Researcher: The target is a bacterial Abi-like protein: MNSTQLNQIFQTLSFERMQTYENKTKTREQAVELYLWNAQISGAFLFPLHICEVTIRNAIAEILYTQYGSNWVNNHMFINSLPNHPKPKYNQRTDLDKATKQHTLNYIPKIIPELNFVFWQAMLTQRHDTRLWNSQFQLIFPHANLSRSVQKNREHLHNDLDIVRRLRNRIAHHEPIFDEKLLSIYNKIIKIIGYRCQETANWVASHQTVTTLIAQKPKI

The starting design is a 64-residue minibinder: MLTPEERATLEEALRRLEAGEDDDDNPTQIKAVDILNRAGFRGDSAAEIMDFIRKLLAADDEAR

Structure prediction before any mutation:
């Protein structure tokens, strides 16, 4: 690639955006290679991330159905169990209200997709131990580590999902992820899916391209 | 049963991890992760990886 081609690419992607990659490389050609790889690995993560999010969402929706009934989004006990933090903190109760308000007939299958990943992650907090997790965690996540207590498993899952969610957000915003512990985060994703279903984890592991692309990371 | 290549990969990955070499972009580590996940591994820490490798190697020894 010649200097004219490199300059046209830098101008199109913006010099400011490319500076992050230049700071980690010795030449502009290497910066373009790293940028390309960062975009490719970001795309490769979307499949495992998608399955992870759907797995967690559906598992938690199942426990909510069991505990609060078929109309759990309107159940007063459930709504009051959610924190109602003033701005700028995340407000889980407001998010539920917004999602419910968008649907005139309270169709749970249509409300569930309107709730962001952070809503489902926030269900994995200590405040829900008594009603949900102490009795139902092992039923919902039958392959979680049996040598740990339910509370430790729930806490580990919450913290692992926080790491996974932060990576997902960086990918969604087209941010650099080349400096993340990508193999470790990939393993967390497979582990989390496997807590719910080993065959689904195997299926994802067999079709993903994350590990191939990590092996192809440009040497800098 | 592990192929000879798979066994060699897991043995080297175990040696590296026991020595404290936990580099996410090492080719042997990446290959080992693929082998482990196909064998049903569901962990993400160095300690968990080492334990699972030891179990696979022990099972391979018994199958011989």
């Amino acid at each position: 690639m010649n200097s004219t081609q490199l300059n046209q690419i830098f101008q199109t992607l913006s010099f400011e955006r490319m500076q992050t990659y230049e700071n980690k490389t010795k030449t502009r050609e290497q910066a373009v290679e790293l940028y390309l790889w960062n975009a490719q690995i970001s795309g490769a993560f979307l499949f495992p991330l998608h399955i992870c999010e759907v797995t967690i969402r559906n598992a938690i929706a199942e426990i909510l159905y069991t505990q609060y009934g078929s109309n759990w989004v309107n159940n007063h006990m459930f709504i009051n169990s959610l924190p109602n933090h003033p701005k700028p903190k995340y407000n889980q109760r407001t998010d539920l209200d917004k999602a419910t308000k968008q649907h005139t007939l309270n169709y749970i299958p249509k409300i569930i997709p309107e709730l962001n990943f952070v809503f489902w992650q926030a269900m994995l907090t200590q405040r829900h131990d008594t009603r949900l997790w102490n009795s139902q965690f092992q039923l919902i996540f039958p392959h979680a580590n049996l040598s740990r207590s339910v509370q430790k498993n729930r806490e580990h899952l919450h913290n692992d999902l926080d790491i996974v969610r932060r990576l997902r957000n960086r990918i969604a915003h087209h941010e650099p992820i080349f400096d993340e512990k990508l193999l470790s985060i990939y393993n967390k994703i497979i582990k989390i899916i496997g807590y719910r279903c080993q065959e689904t984890a195997n299926w994802v592991a067999s079709h993903q391209t994350v590990t191939t692309l990590i092996a192809q990371k440009p040497k800098i | 049963m592990l192929t000879p290549e798979e066994r060699a990969t897991l043995e080297e990955a175990l040696r590296r991890l026991e020595a404290g070499e936990d580099d996410d972009d090492n080719p042997t580590q990446i290959k080992a992760v693929d082998i482990l996940n196909r064998a049903g591994f569901r962990g993400d820490s160095a300690a968990e990886i080492m334990d699972f490798i030891r179990k696979l190697l022990a099972a391979d020894d018994e199958a011989r």

How does it sit?

Modeller: All structures and binding effects here are computed, not measured. The binder's loop residue D24 hydrogen-bonds to the target's backbone at L182, L183 and S184. On binder helix 2, I30 rests against target T211, I214 and A215, V33 meets L183, and N37 hydrogen-bonds to N187. In the next loop, R42 lies along target I190 and K191, while D44 forms salt bridges with K188 and K191.

Researcher: Taking that as the template, should I prioritize V33R/N37Q?

Modeller: No, predicted binding falls sharply. No reliable pose emerges to replace V33's contact with target L183 and N37's bond to N187. The longer side chains may crowd the interface.

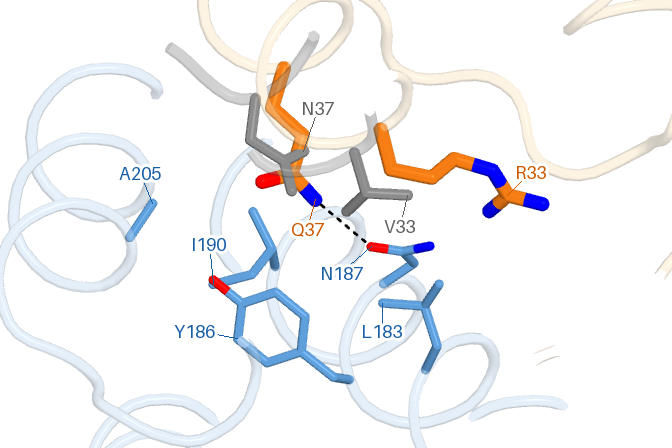
V33R/N37Q near target L183 and N187, with old side chains gray, new ones orange and target residues blue. These views use one predicted model apiece and draw its polar contacts as dashes; only those that persist from model to model count as bonds in the text.

Researcher: Does V33R/R42F/I49L weaken or strengthen the grip?

Modeller: It greatly weakens the predicted grip, leaving placement uncertain. Phenylalanine cannot make R42's hydrogen bonds to target Q198 and N202, while I49, on helix 3, only grazed N187. V33R recurs, making it suspect, but is never isolated.

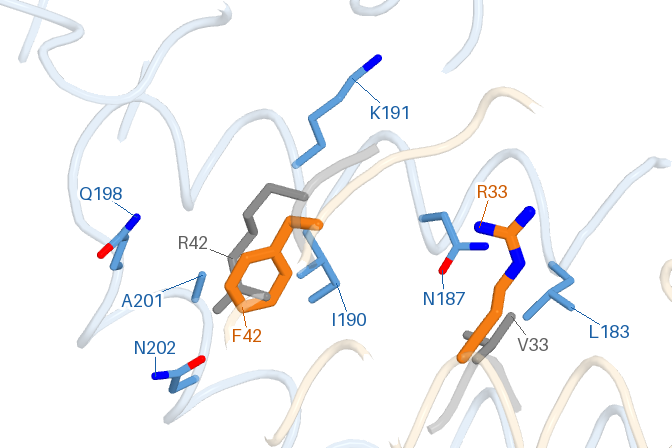
R42F and V33R near target L183, I190 and K191.

Researcher: Would F52A compromise the hold?

Modeller: Unlikely; the modelled hold tightens greatly, and this becomes the template. Neither residue at this helix 3 position keeps contact with the target. Elsewhere, D25 gains a salt bridge to target K217, and V33 reaches Y186 and N187. Removing the ring may let the binder settle differently.

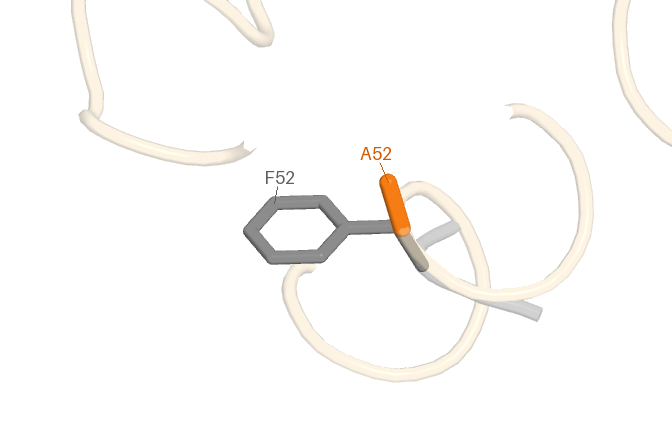
F52A, with no target residue close enough to draw.

Researcher: Does D24E/D25T/R38Q make it stickier?

Modeller: Yes, it is predicted to be stickier, and all three substitutions carry forward. E24 keeps the bonds to the target backbone, T25 gives up the K217 salt bridge, and Q38, on helix 2, brushes N202, A205 and S206. These contacts don't clearly explain the gain.

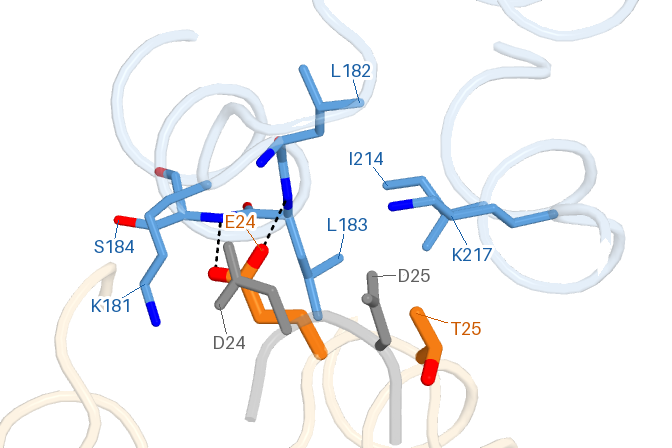
D24E and D25T near target K181, L183 and K217.

Researcher: Is D34E worth prioritizing?

Modeller: Not particularly; predicted binding is about the same, so the template stays. Either acid on helix 2 touches and hydrogen-bonds to target T211.

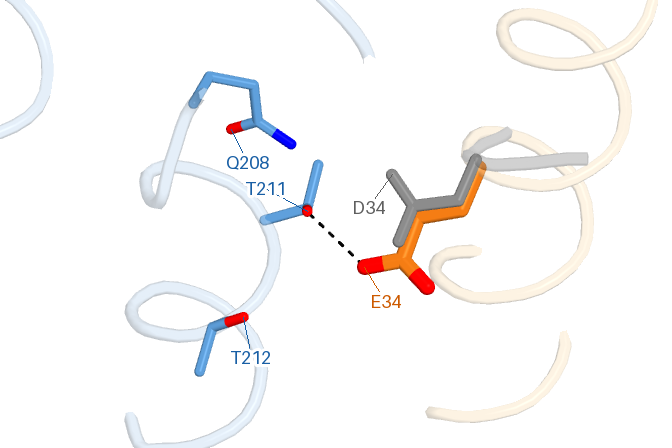
D34E beside target T211.

Researcher: Which way does E24D/N37D/R42Q move the grip?

Modeller: Toward a far weaker predicted grip, with no dependable pose. Position 24 shortens, the N187 partner at 37 loses its hydrogen-bond donor, and 42 loses reach and charge. Their effects can't be separated.

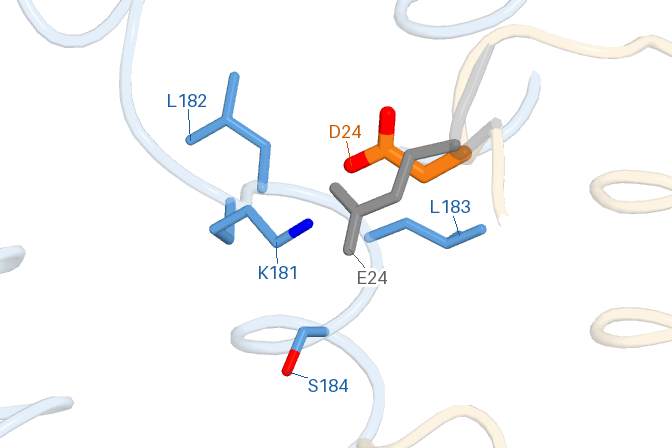
E24D overlaid on the template's pose, near target K181 through S184.

Researcher: Would E24A/R42W loosen the hold?

Modeller: Yes, severely in the prediction, which finds no convincing arrangement. Alanine lacks the carboxylate that bonds to the target backbone, and tryptophan may be awkward against target I190 and K191.

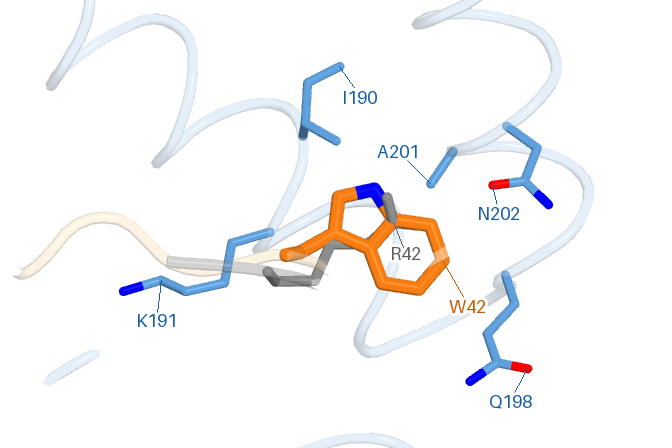
R42W near target I190, K191 and Q198.

Researcher: Is the binder stickier with E24Q/D34I/G43H?

Modeller: No, it is modelled as less sticky. Q24 keeps the bonds to target L183 and S184 but drops L182. I34 touches T211 without bonding, and H43 replaces glycine's backbone bond to N187 with packing. Binder N37 also loses N187, so thinner hydrogen bonding is a plausible cause.

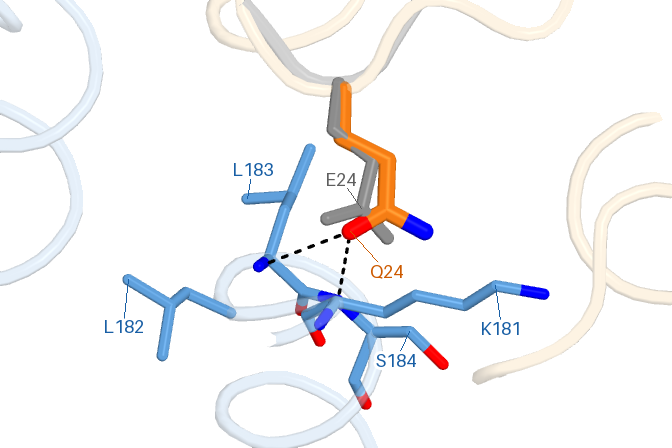
E24Q beside target L182, L183 and S184.

Researcher: Should I make E24R a priority?

Modeller: No, predicted binding drops steeply, and the pose is unresolved. Target L182 through S184 begin a helix, where exposed backbone NH groups typically welcome an acid. Arginine probably mismatches them and repels nearby K181.

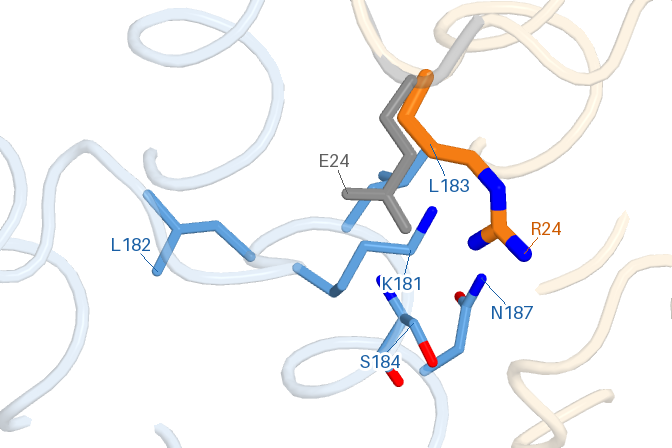
E24R overlaid on the template's pose, near target K181 through S184.

Researcher: Does R42K/D44N strengthen or weaken the grip?

Modeller: The computed grip is much weaker, with no trustworthy placement. Lysine has fewer ways to hydrogen-bond than arginine, and neutral asparagine cannot form D44's salt bridges to target K188 and K191. Either could matter.

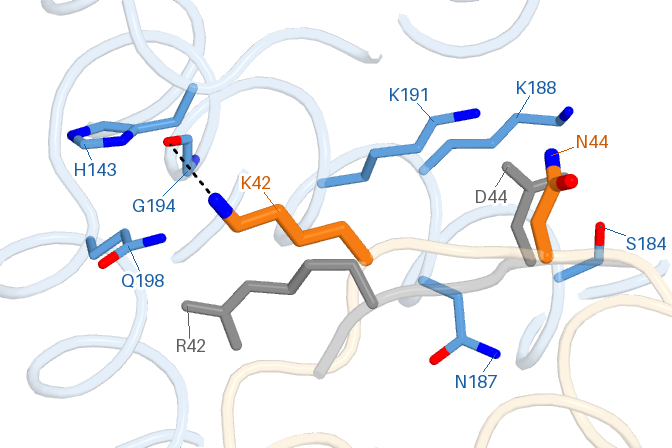
R42K/D44N near target K188, K191 and Q198.

Researcher: Would E24D/N37Q put the hold at risk?

Modeller: Yes, the expected hold is far poorer. D24 only touches target L183, without the backbone bonds. Q37 keeps N187 but leaves I190, and binder D34 loses T211. Aspartate made those backbone bonds in the starting design, so its shortness alone is an unlikely explanation.

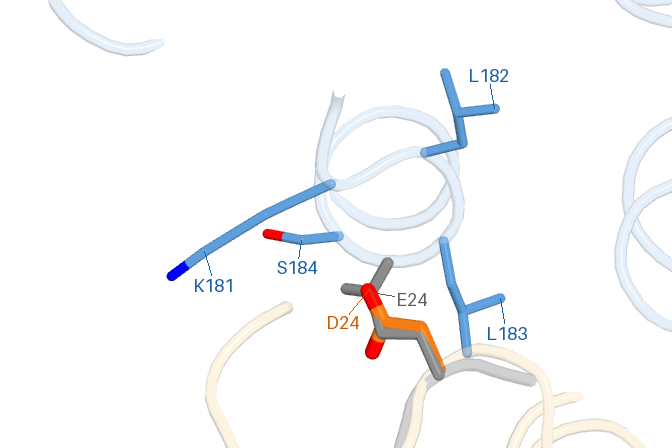
E24D near target K181 through S184.

Researcher: Does E24Y/T25D/R42Y add stickiness?

Modeller: No, predicted stickiness falls a long way. Y24 lies against target K181 and S184 without the backbone bonds, and D25 merely skims K219. Y42 covers I190, K191 and A201 and bonds to the N202 backbone, while binder N37 loses N187. The missing bonds at 24 may be the main cost.

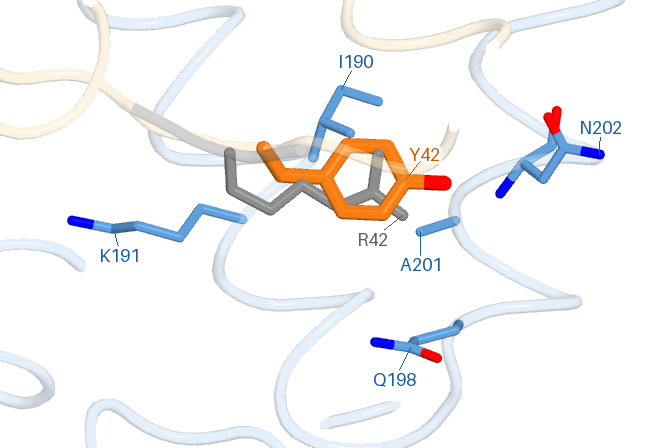
R42Y near target I190, K191, A201 and N202.

Researcher: Does E24Y/D44H deserve priority?

Modeller: No, predicted binding is far lower, and no firm pose appears. This removes both the acid facing the target backbone and the one paired with K188 and K191.

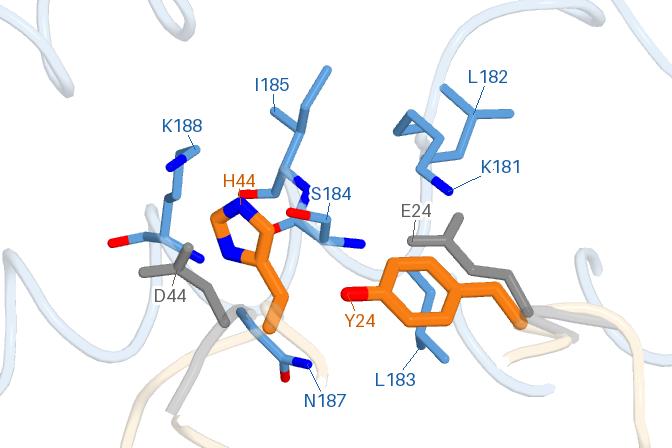
E24Y/D44H overlaid on the template's pose, near target L183, S184 and K188.

Researcher: What does R42Y alone do to the grip?

Modeller: It strengthens the predicted grip and joins the template. Arginine's bonds to target Q198 and N202 give way to a ring lying on K191, G194 and Y195. Binder D34 loses T211 and E48 loses its K191 salt bridge, but T25 gains K217. Glycine probably leaves room for the ring, and removing a positive charge beside K191 may help. This suggests the accompanying substitutions caused the drop in the earlier R42Y round.

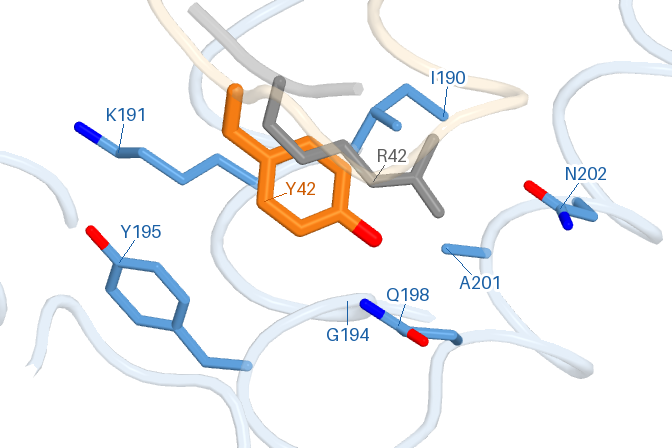
R42Y beside target K191, G194 and Y195.

Researcher: Would E24K compromise the hold?

Modeller: Yes, badly, as modelled. K24 touches target L183 and S184 but loses the backbone bonds, and binder N37 slips off N187 and I190, although D34 regains T211. As with arginine, positive charge appears unsuited to this site.

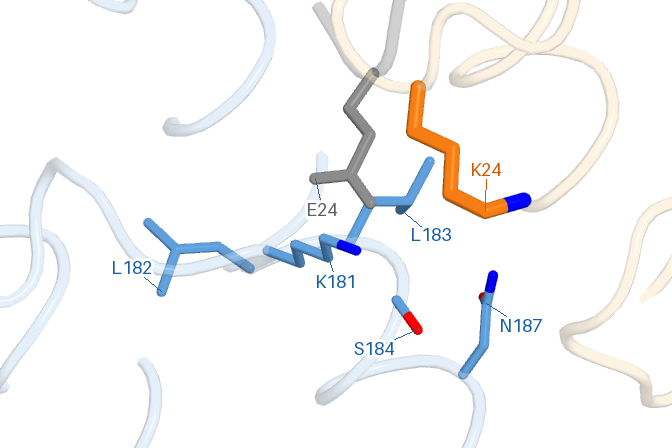
E24K near target K181, L183 and S184.

Researcher: Does V33A/Q38M make the binder stickier?

Modeller: Yes, stickier by prediction, and both are kept. A33 eases off target L183 and N187, while M38 turns glutamine's glancing touch on N202 into packing and a backbone hydrogen bond. Binder G43 loses its N187 bond. Helix 2 may seat better, though neither substitution can be credited alone.

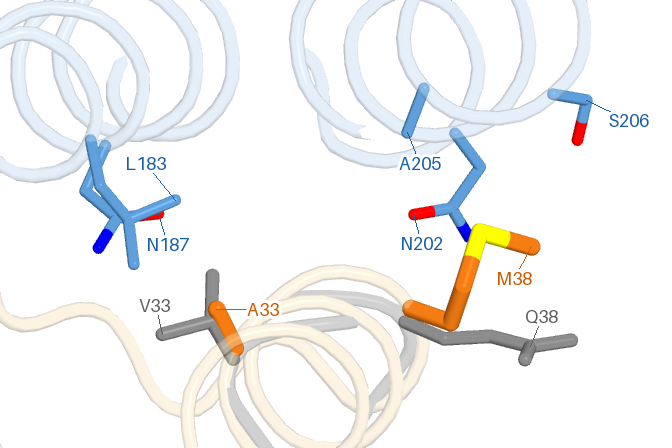
V33A/Q38M near target L183, N187 and N202.

Researcher: Which design is best overall?

Modeller: That last one, with D24E/D25T/V33A/R38M/R42Y/F52A relative to the start. It is predicted to bind far better, with a confidently modelled interface: MLTPEERATLEEALRRLEAGEDDETNPTQIKAADILNMAGFYGDSAAEIMDAIRKLLAADDEAR

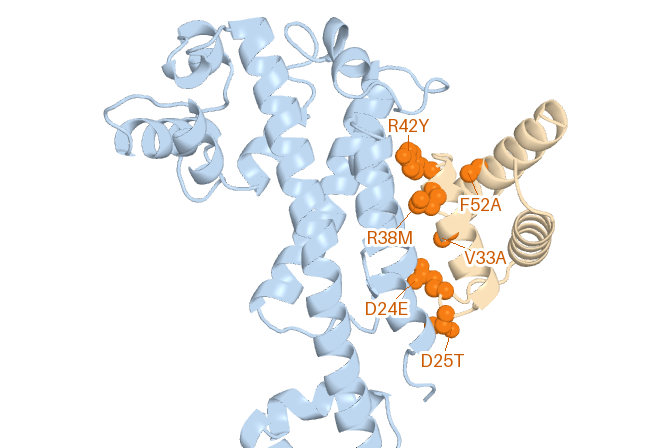
The final complex, with the target pale blue, the binder pale orange and side chains that differ from the start as orange spheres.

Researcher: What does this target want from a binder?

Modeller: The predictions favor an acid at binder position 24, glutamate in the best design, bonding to the target backbone from L182 to S184. Lysine and arginine there each fare far worse. They also favor tyrosine at 42, lying over target K191, G194 and Y195, and alanine over phenylalanine at 52, away from the interface.

The best design keeps hydrophobic I30 against target T211, I214 and A215, and the amide of N37 bonded to N187. Its acids meet the target's positive charges: D22 with K181, D44 with K188 and K191, and E48 with R148 and K191. Small A33 and flexible M38 are favored as a pair, while position 34 accepts either acid.

Arginine at 33 and replacements for N37 or D44 look best avoided, though that evidence comes only from combined substitutions.